User: How does a small protein hold on to a site where oily side chains lie among lysines and arginines? The target is a putative addiction module toxin from Lactobacillales, and the design is an 82-residue minibinder.

Target: MTYQVEFTKESAKDLRRLDNSQRIQIRKSLVKLETLGMEAGQALHGALSGCRKLKHKRLGLRIVFRQKASGIEIIEIVVVEKRSDNEVYKIAQKRILKR

Starting binder: MEEARKAIKEMYSERGYIVDVSFTEDFEKGVVTAHLVVKKASDLSKKKTYRLPQVPLDPDATADLIIGRAFTQLTRVEKDLN

The predicted pose of the binder on its target:
């Protein structure tokens, strides 16, 4: 079986800004997340403790994700963005704090 | 809801699919369910229907959440119709 992967309002808007080639790469990452869950990415620290990051080398895409508090098998996509680790982390922090 | 329908149709068309989108709103439970009828554009006899996971009825978020659900579903669609 697999993990369920969900987008938020904000990360779904991230998807709409991507082109088709980028969205294809994100769908490949979704398969990985559905298979491995949180193990698909690297742990983040500090204000983003509890989040993980998955990076696509070829297109410079980064996905920040976390386990949703309501379910152990639900992975929530917090950010999908092209390049700039610092900008991706700032965006993720803002989205998480808006809780 | 027309924003979500448009975005989903564009997204599916980019991959070679024609999709009809309909919505079932449950105002008492505060949720919306989207239903997709998907056909392969190159072979219209290849058709499948999907019920997406429900999302909250929220004027600021519902459309975006449905778009996210449909994006995730596209992986399954490509396996089913190819």
């Amino acid at each position: 079986m697999t993990y369920q992967v969900e987008f938020t309002k904000e990360s779904a808007k991230d998807l709409r800004r991507l082109d088709n080639s980028q969205r294809i790469q994100i769908r490949k990452s979704l398969v990985k997340l559905e298979t491995l869950g949180m193990e698909a990415g690297q742990a983040l620290h500090g204000a983003l403790s509890g989040c993980r990051k998955l990076k696509h080398k070829r297109l410079g895409l980064r996905i920040v994700f976390r386990q949703k508090a309501s379910g152990i098998e639900i992975i929530e996509i917090v950010v999908v963005e092209k390049r700039s680790d610092n900008e991706v982390y700032k965006i993720a922090q803002k989205r998480i704090l808006k809780r | 809801m027309e924003e979500a329908r448009k975005a989903i149709k564009e997204m599916y068309s980019e991959r070679g699919y024609i999709v009809d989108v309909s919505f079932t709103e449950d105002f008492e439970k505060g949720v919306v369910t989207a239903h997709l009828v998907v056909k392969k554009a190159s072979d219209l006899s290849k058709k499948k229907t999907y019920r997406l996971p429900q999302v909250p009825l929220d004027p600021d978020a519902t459309a975006d959440l449905i778009i996210g659900r449909a994006f995730t579903q596209l992986t399954r669609v490509e396996k089913d119709l190819n």

Expert: It has to cover the nonpolar patch while accommodating the surrounding charges. Here, binder Phe71 lies against target Phe7, Leu15, Ile26 and Leu30, while acidic binder residues meet target Lys13, Arg16 and Arg23. Every structure and outcome here is computed rather than measured. Each variant is compared with the template, the best design so far.

User: Is R69M/L74I expected to enhance or reduce affinity?

Expert: It is expected to reduce it greatly. On the binder's second helix, Arg69 forms a salt bridge with target Glu6, and Leu74 rests on target Arg27. The variant has no reliable pose, and neither change can be blamed alone.

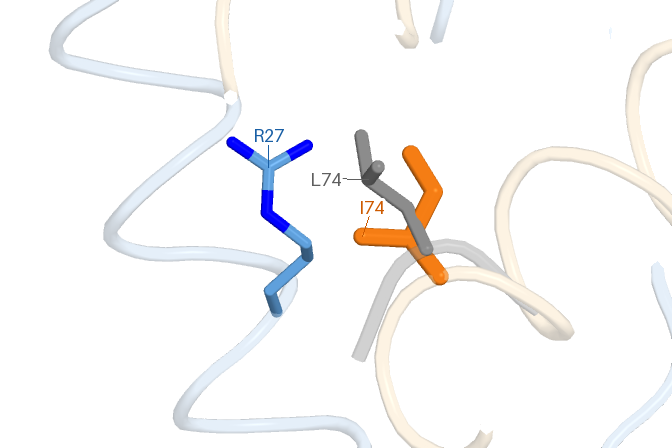
L74I is shown beside target Arg27, with the old side chain gray, the new one orange and the target blue. Here and below, any dashes link polar atoms that lie close in one sampled model; the text follows the consensus of the predictions, so the two can differ.

User: Can you tell me whether R69Y damages the interface?

Expert: Yes, binding likely suffers. Tyrosine still touches target Glu6 and adds a hydrogen bond to the backbone of target Phe7, but gives up the salt bridge. Binder Glu14 also loses its bridge to target Arg23. The gains, including a bridge from binder Asp60 to target Lys9, apparently fall short.

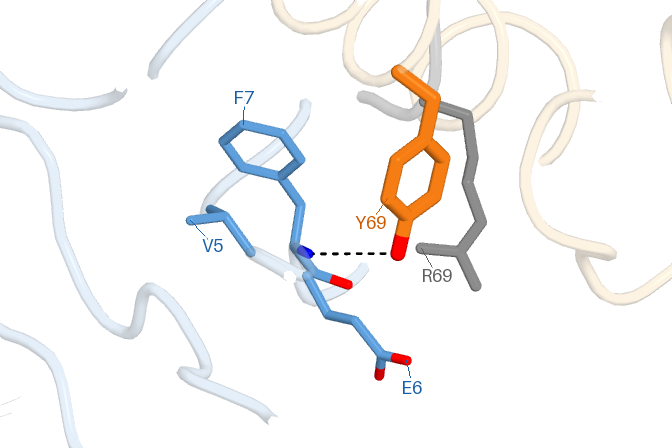
R69Y is shown with target Val5, Glu6 and Phe7.

User: Would L65R/T75F be a stronger or a weaker candidate?

Expert: Much weaker, the prediction suggests. Binder Leu65 leans on target Thr8, and binder Thr75 grazes target Arg27 and Val31. Added charge or bulk might interfere, but with no dependable pose the cause stays open.

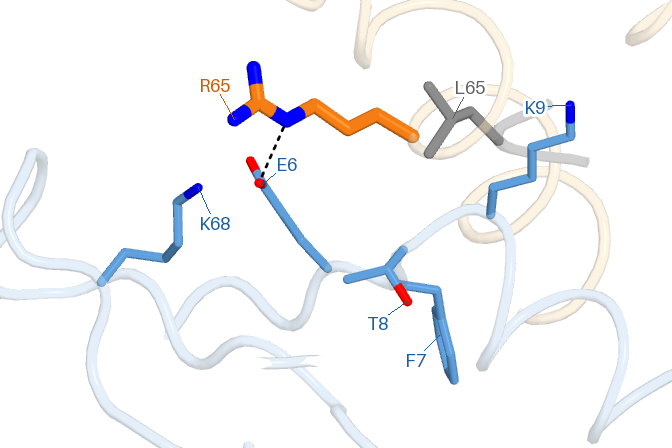
L65R is shown near target Phe7, Thr8 and Lys9.

User: Would you expect M11R/G68R to loosen the binder's hold?

Expert: Yes, the predicted hold loosens sharply. Binder Met11 has no steady contact, and binder Gly68 only brushes target Phe7 and Ala12. Two more arginines may suit this basic surface poorly, though the variant cannot be placed with confidence.

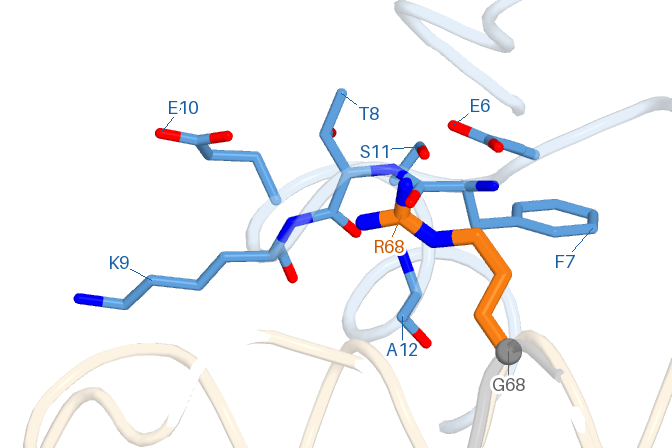
G68R is laid onto the template's pose, near target Phe7, Thr8 and Ala12.

User: Does T49S/R69K undermine what the template does well?

Expert: No, it is predicted to build on it, and this variant becomes the template. Binder position 49, on a strand, has no steady target contact either way, and Lys69 keeps the salt bridge to target Glu6. Elsewhere, binder Met11 settles against target Leu15 and Arg23, binder Phe71 gains a backbone hydrogen bond to target Arg27, and binder Arg15 eases away from target Ile24 and Arg27. That shift may explain the benefit, but neither change is tested alone.

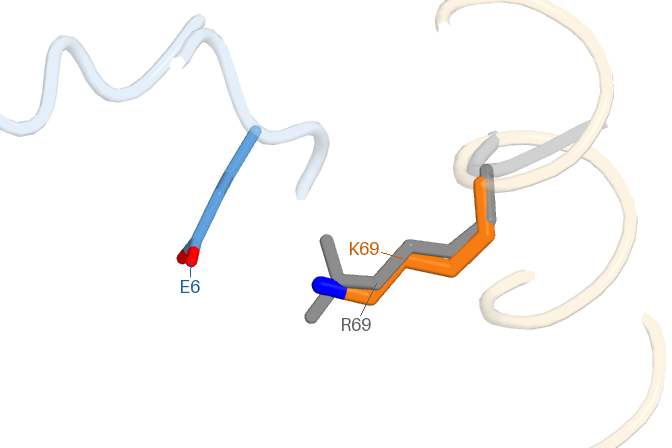
R69K is shown with target Glu6.

User: Is E14K/L74V expected to raise or lower affinity?

Expert: It is expected to lower it steeply, and no trustworthy pose emerges. Glu14, on the binder's first helix, pairs with target Arg23, which lysine would probably repel. Valine also shortens the side chain resting on target Arg27, so either change could contribute.

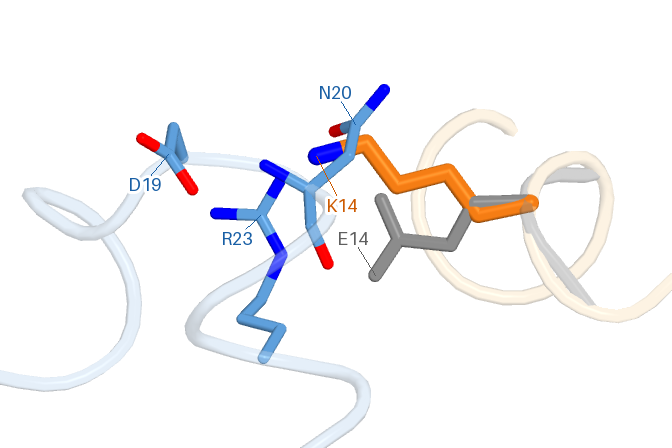
E14K is laid onto the template's pose, near target Asp19, Asn20 and Arg23.

User: Does D64E damage the interface?

Expert: Yes, predicted binding suffers badly. Binder Asp64 bridges to both Lys13 and Arg16 of the target, whereas glutamate keeps only the Arg16 bridge. Binder Met11 loses its packing too. The charge is unchanged, so the extra length probably spoils the fit.

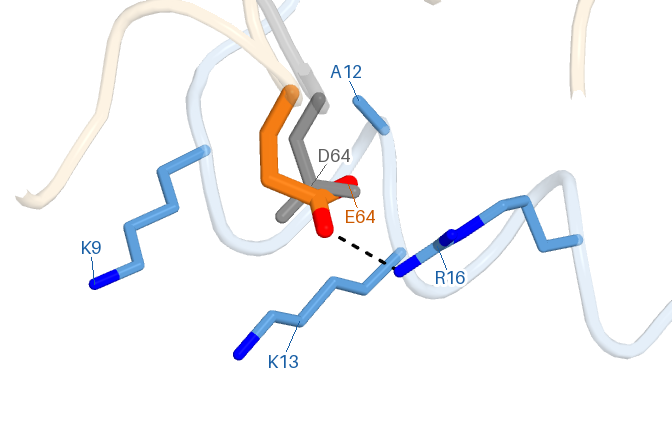
D64E is shown with target Lys9, Lys13 and Arg16.

User: Would E10K make a stronger or a weaker candidate?

Expert: Weaker, as modelled. In the template, binder Glu10 forms a salt bridge with target Arg23, while lysine finds no lasting partner. Two hydrogen bonds to target Arg27 also disappear. An acid seems better suited beside this arginine.

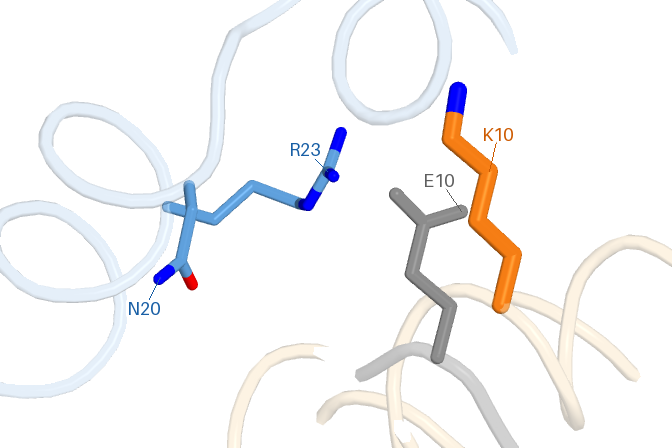
E10K is shown with target Asn20 and Arg23.

User: Would you expect A61K to loosen the hold?

Expert: Yes, it is predicted to loosen greatly. Ala61, in a binder loop, sits against target Lys9. A long, positive side chain there could bring crowding and repulsion, although there is no reliable pose to confirm either.

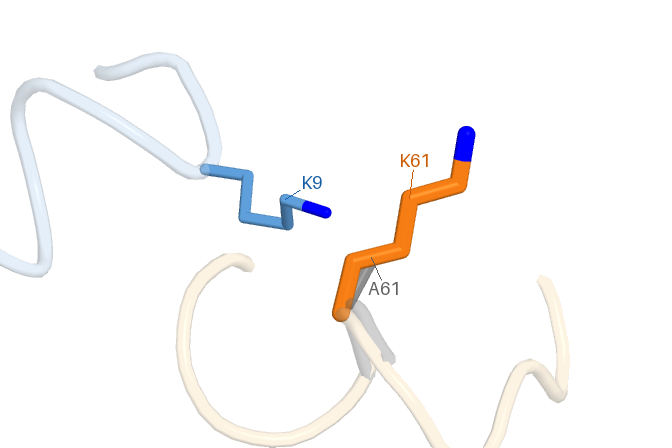
A61K is laid onto the template's pose beside target Lys9.

User: Does M11L/T72L undermine the template's strengths?

Expert: Yes, severely, according to the prediction. Binder Met11 lies against target Leu15 and Arg23, and binder Thr72 against target Phe7. Leucine is nonpolar, so shape may be the difficulty, but the variant has no convincing pose and the two effects cannot be separated.

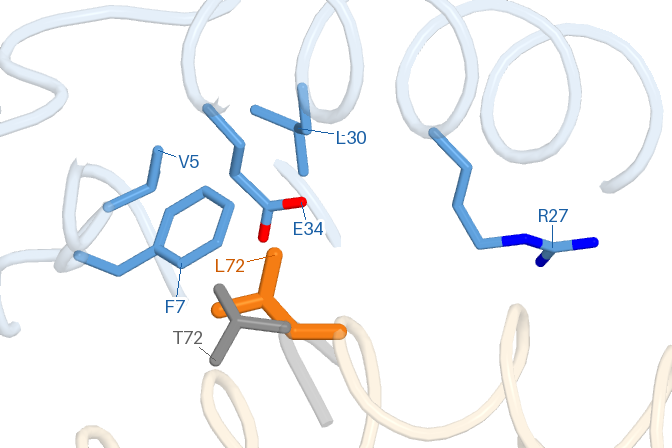
T72L is shown near target Phe7, Leu30 and Glu34.

User: Is G68W expected to enhance or reduce affinity?

Expert: It is expected to reduce it greatly, leaving no credible pose. Binder Gly68 makes only slight contact with target Phe7 and Ala12. Since the variant with arginine here also fares badly, the helix may pass too close to the target to admit a large side chain.

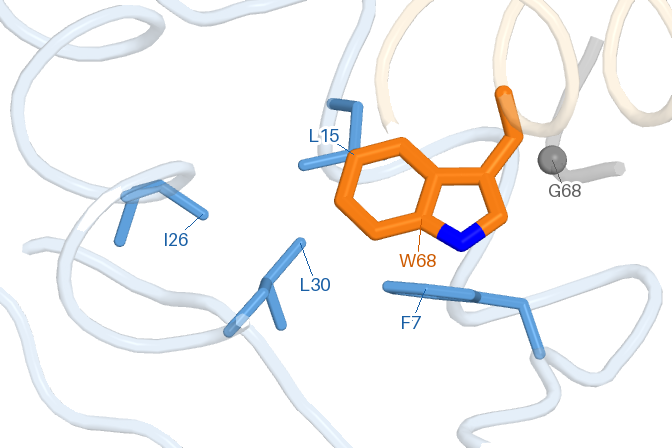
G68W is shown with target Phe7, Leu15, Ile26 and Leu30.

User: Can you tell me whether E10Y harms the interface?

Expert: Yes, binding likely suffers. Tyrosine merely skims target Arg23, where binder Glu10 makes a salt bridge, and hydrogen bonds to target Arg27 and Glu34 are lost elsewhere. Together with E10K, this suggests that the negative charge itself is useful.

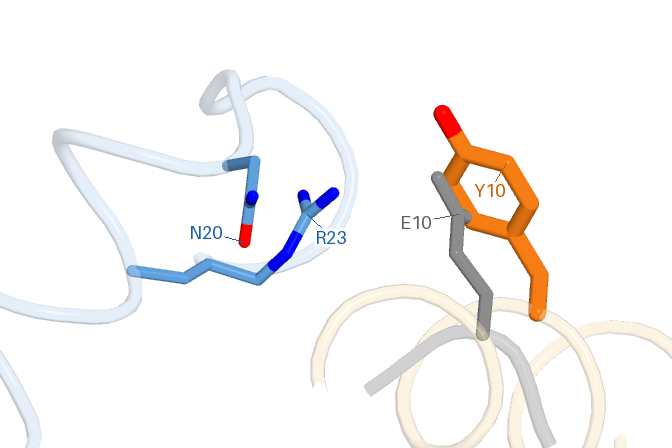
E10Y is shown with target Asn20 and Arg23.

User: Would D64Q be a stronger or a weaker candidate?

Expert: Far weaker, by the prediction. Glutamine still lies against target Lys9 and Lys13 but forms neither of aspartate's salt bridges, and binder Met11 again loses its packing. Alongside D64E, this points to a need for a side chain both short and acidic.

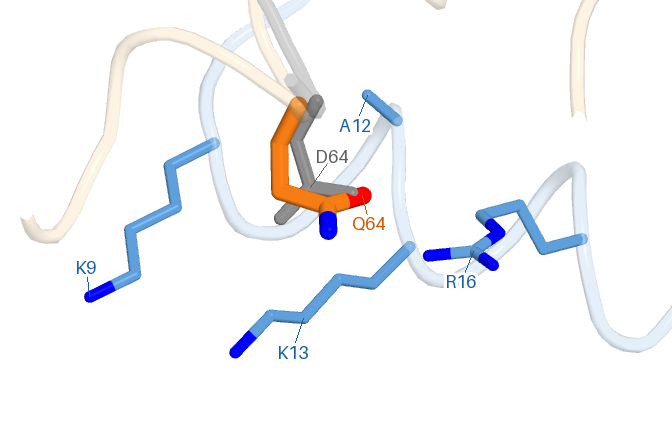
D64Q is shown with target Lys9, Lys13 and Arg16.

User: Would you expect R15Q to loosen the hold?

Expert: No, the predicted hold tightens, and R15Q joins T49S/R69K in the template. Binder Arg15 hardly reaches target Ile24 and Arg27, whereas glutamine nestles against both and hydrogen-bonds to Arg27. A neutral amide can probably approach that positive charge more easily. Binder Thr72 and Thr75 also gain contact with target Leu30, though binder Phe71 and Thr75 give up hydrogen bonds to target Arg27.

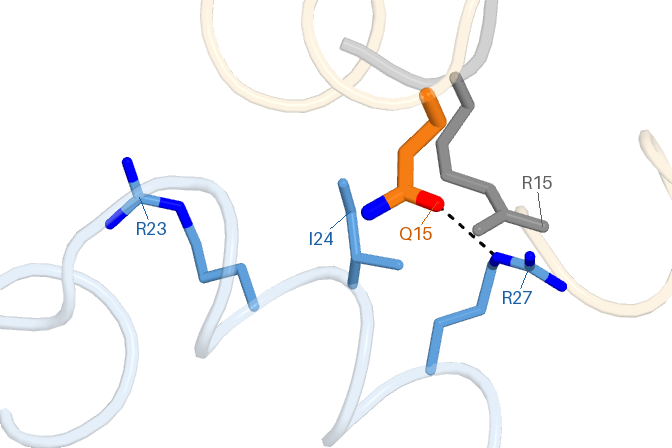
R15Q is shown with target Arg23, Ile24 and Arg27.

User: Does T75D/E78Q undermine what this template does well?

Expert: Yes, it is predicted to undermine it badly. Binder Thr75 touches target Leu30 and Val31 and hydrogen-bonds to target Glu34. Aspartate loses those contacts and puts a negative charge near that glutamate. Binder Gln78 gains a hydrogen bond to target Arg27, which Glu78 only grazes. Repulsion at position 75 is a plausible cause, though no variant isolates it.

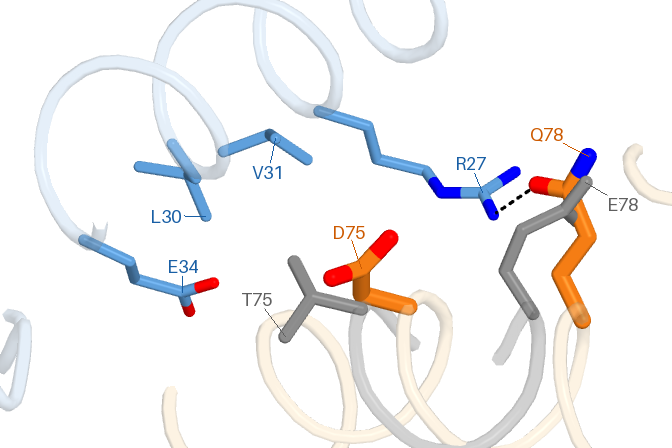
T75D/E78Q is shown with target Arg27, Leu30, Val31 and Glu34.

User: Is E14R expected to raise or lower affinity?

Expert: It is expected to lower it sharply. Arginine keeps binder Glu14's contact with target Asn20 but loses the bridge to target Arg23, and binder Met11 comes away from target Leu15, Arg16 and Arg23. As with the variant containing E14K, a positive charge seems ill suited here.

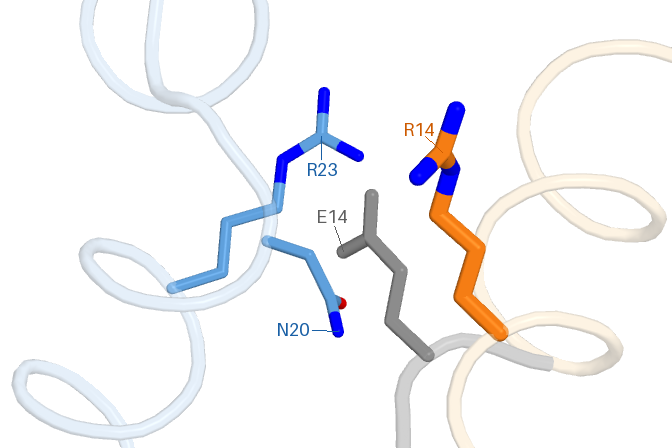
E14R is shown with target Asn20 and Arg23.

User: Which design comes out best overall?

Expert: The one carrying R15Q/T49S/R69K, which has a confidently modelled interface and is predicted to bind far better than the start.

Final binder: MEEARKAIKEMYSEQGYIVDVSFTEDFEKGVVTAHLVVKKASDLSKKKSYRLPQVPLDPDATADLIIGKAFTQLTRVEKDLN

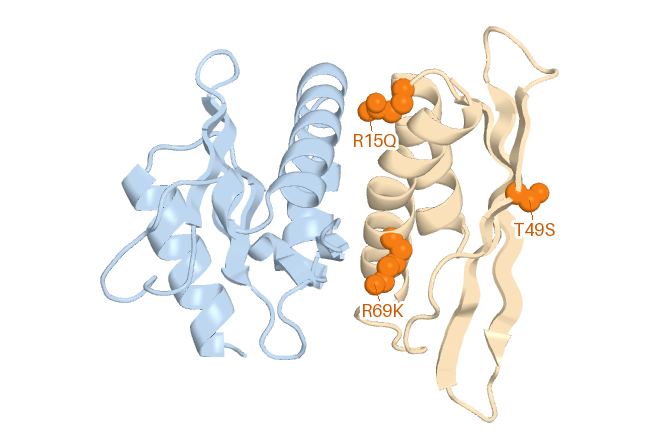
The final complex shows the target in pale blue and the binder in pale orange, with the R15Q/T49S/R69K side chains as orange spheres.

User: What does this target want from a binder?

Expert: The predictions favor a nonpolar core, with binder Phe71 on the patch around target Phe7 and Leu30, flanked by binder Met11, Ile67, Thr72 and Leu74. Around it they favor binder acids: Glu10 and Glu14 for target Arg23, Glu3 for target Arg16, and the short Asp64 for target Lys13 and Arg16. Neutral Gln15 on the binder suits target Arg27, while binder Thr75 and Arg76 complement target Glu34.

They also favor keeping binder position 69 positive, and positions 61 and 68 small. They argue against positive charges facing the target's arginines, against lengthening or neutralizing binder Asp64 and, less certainly, against an acid at binder position 75.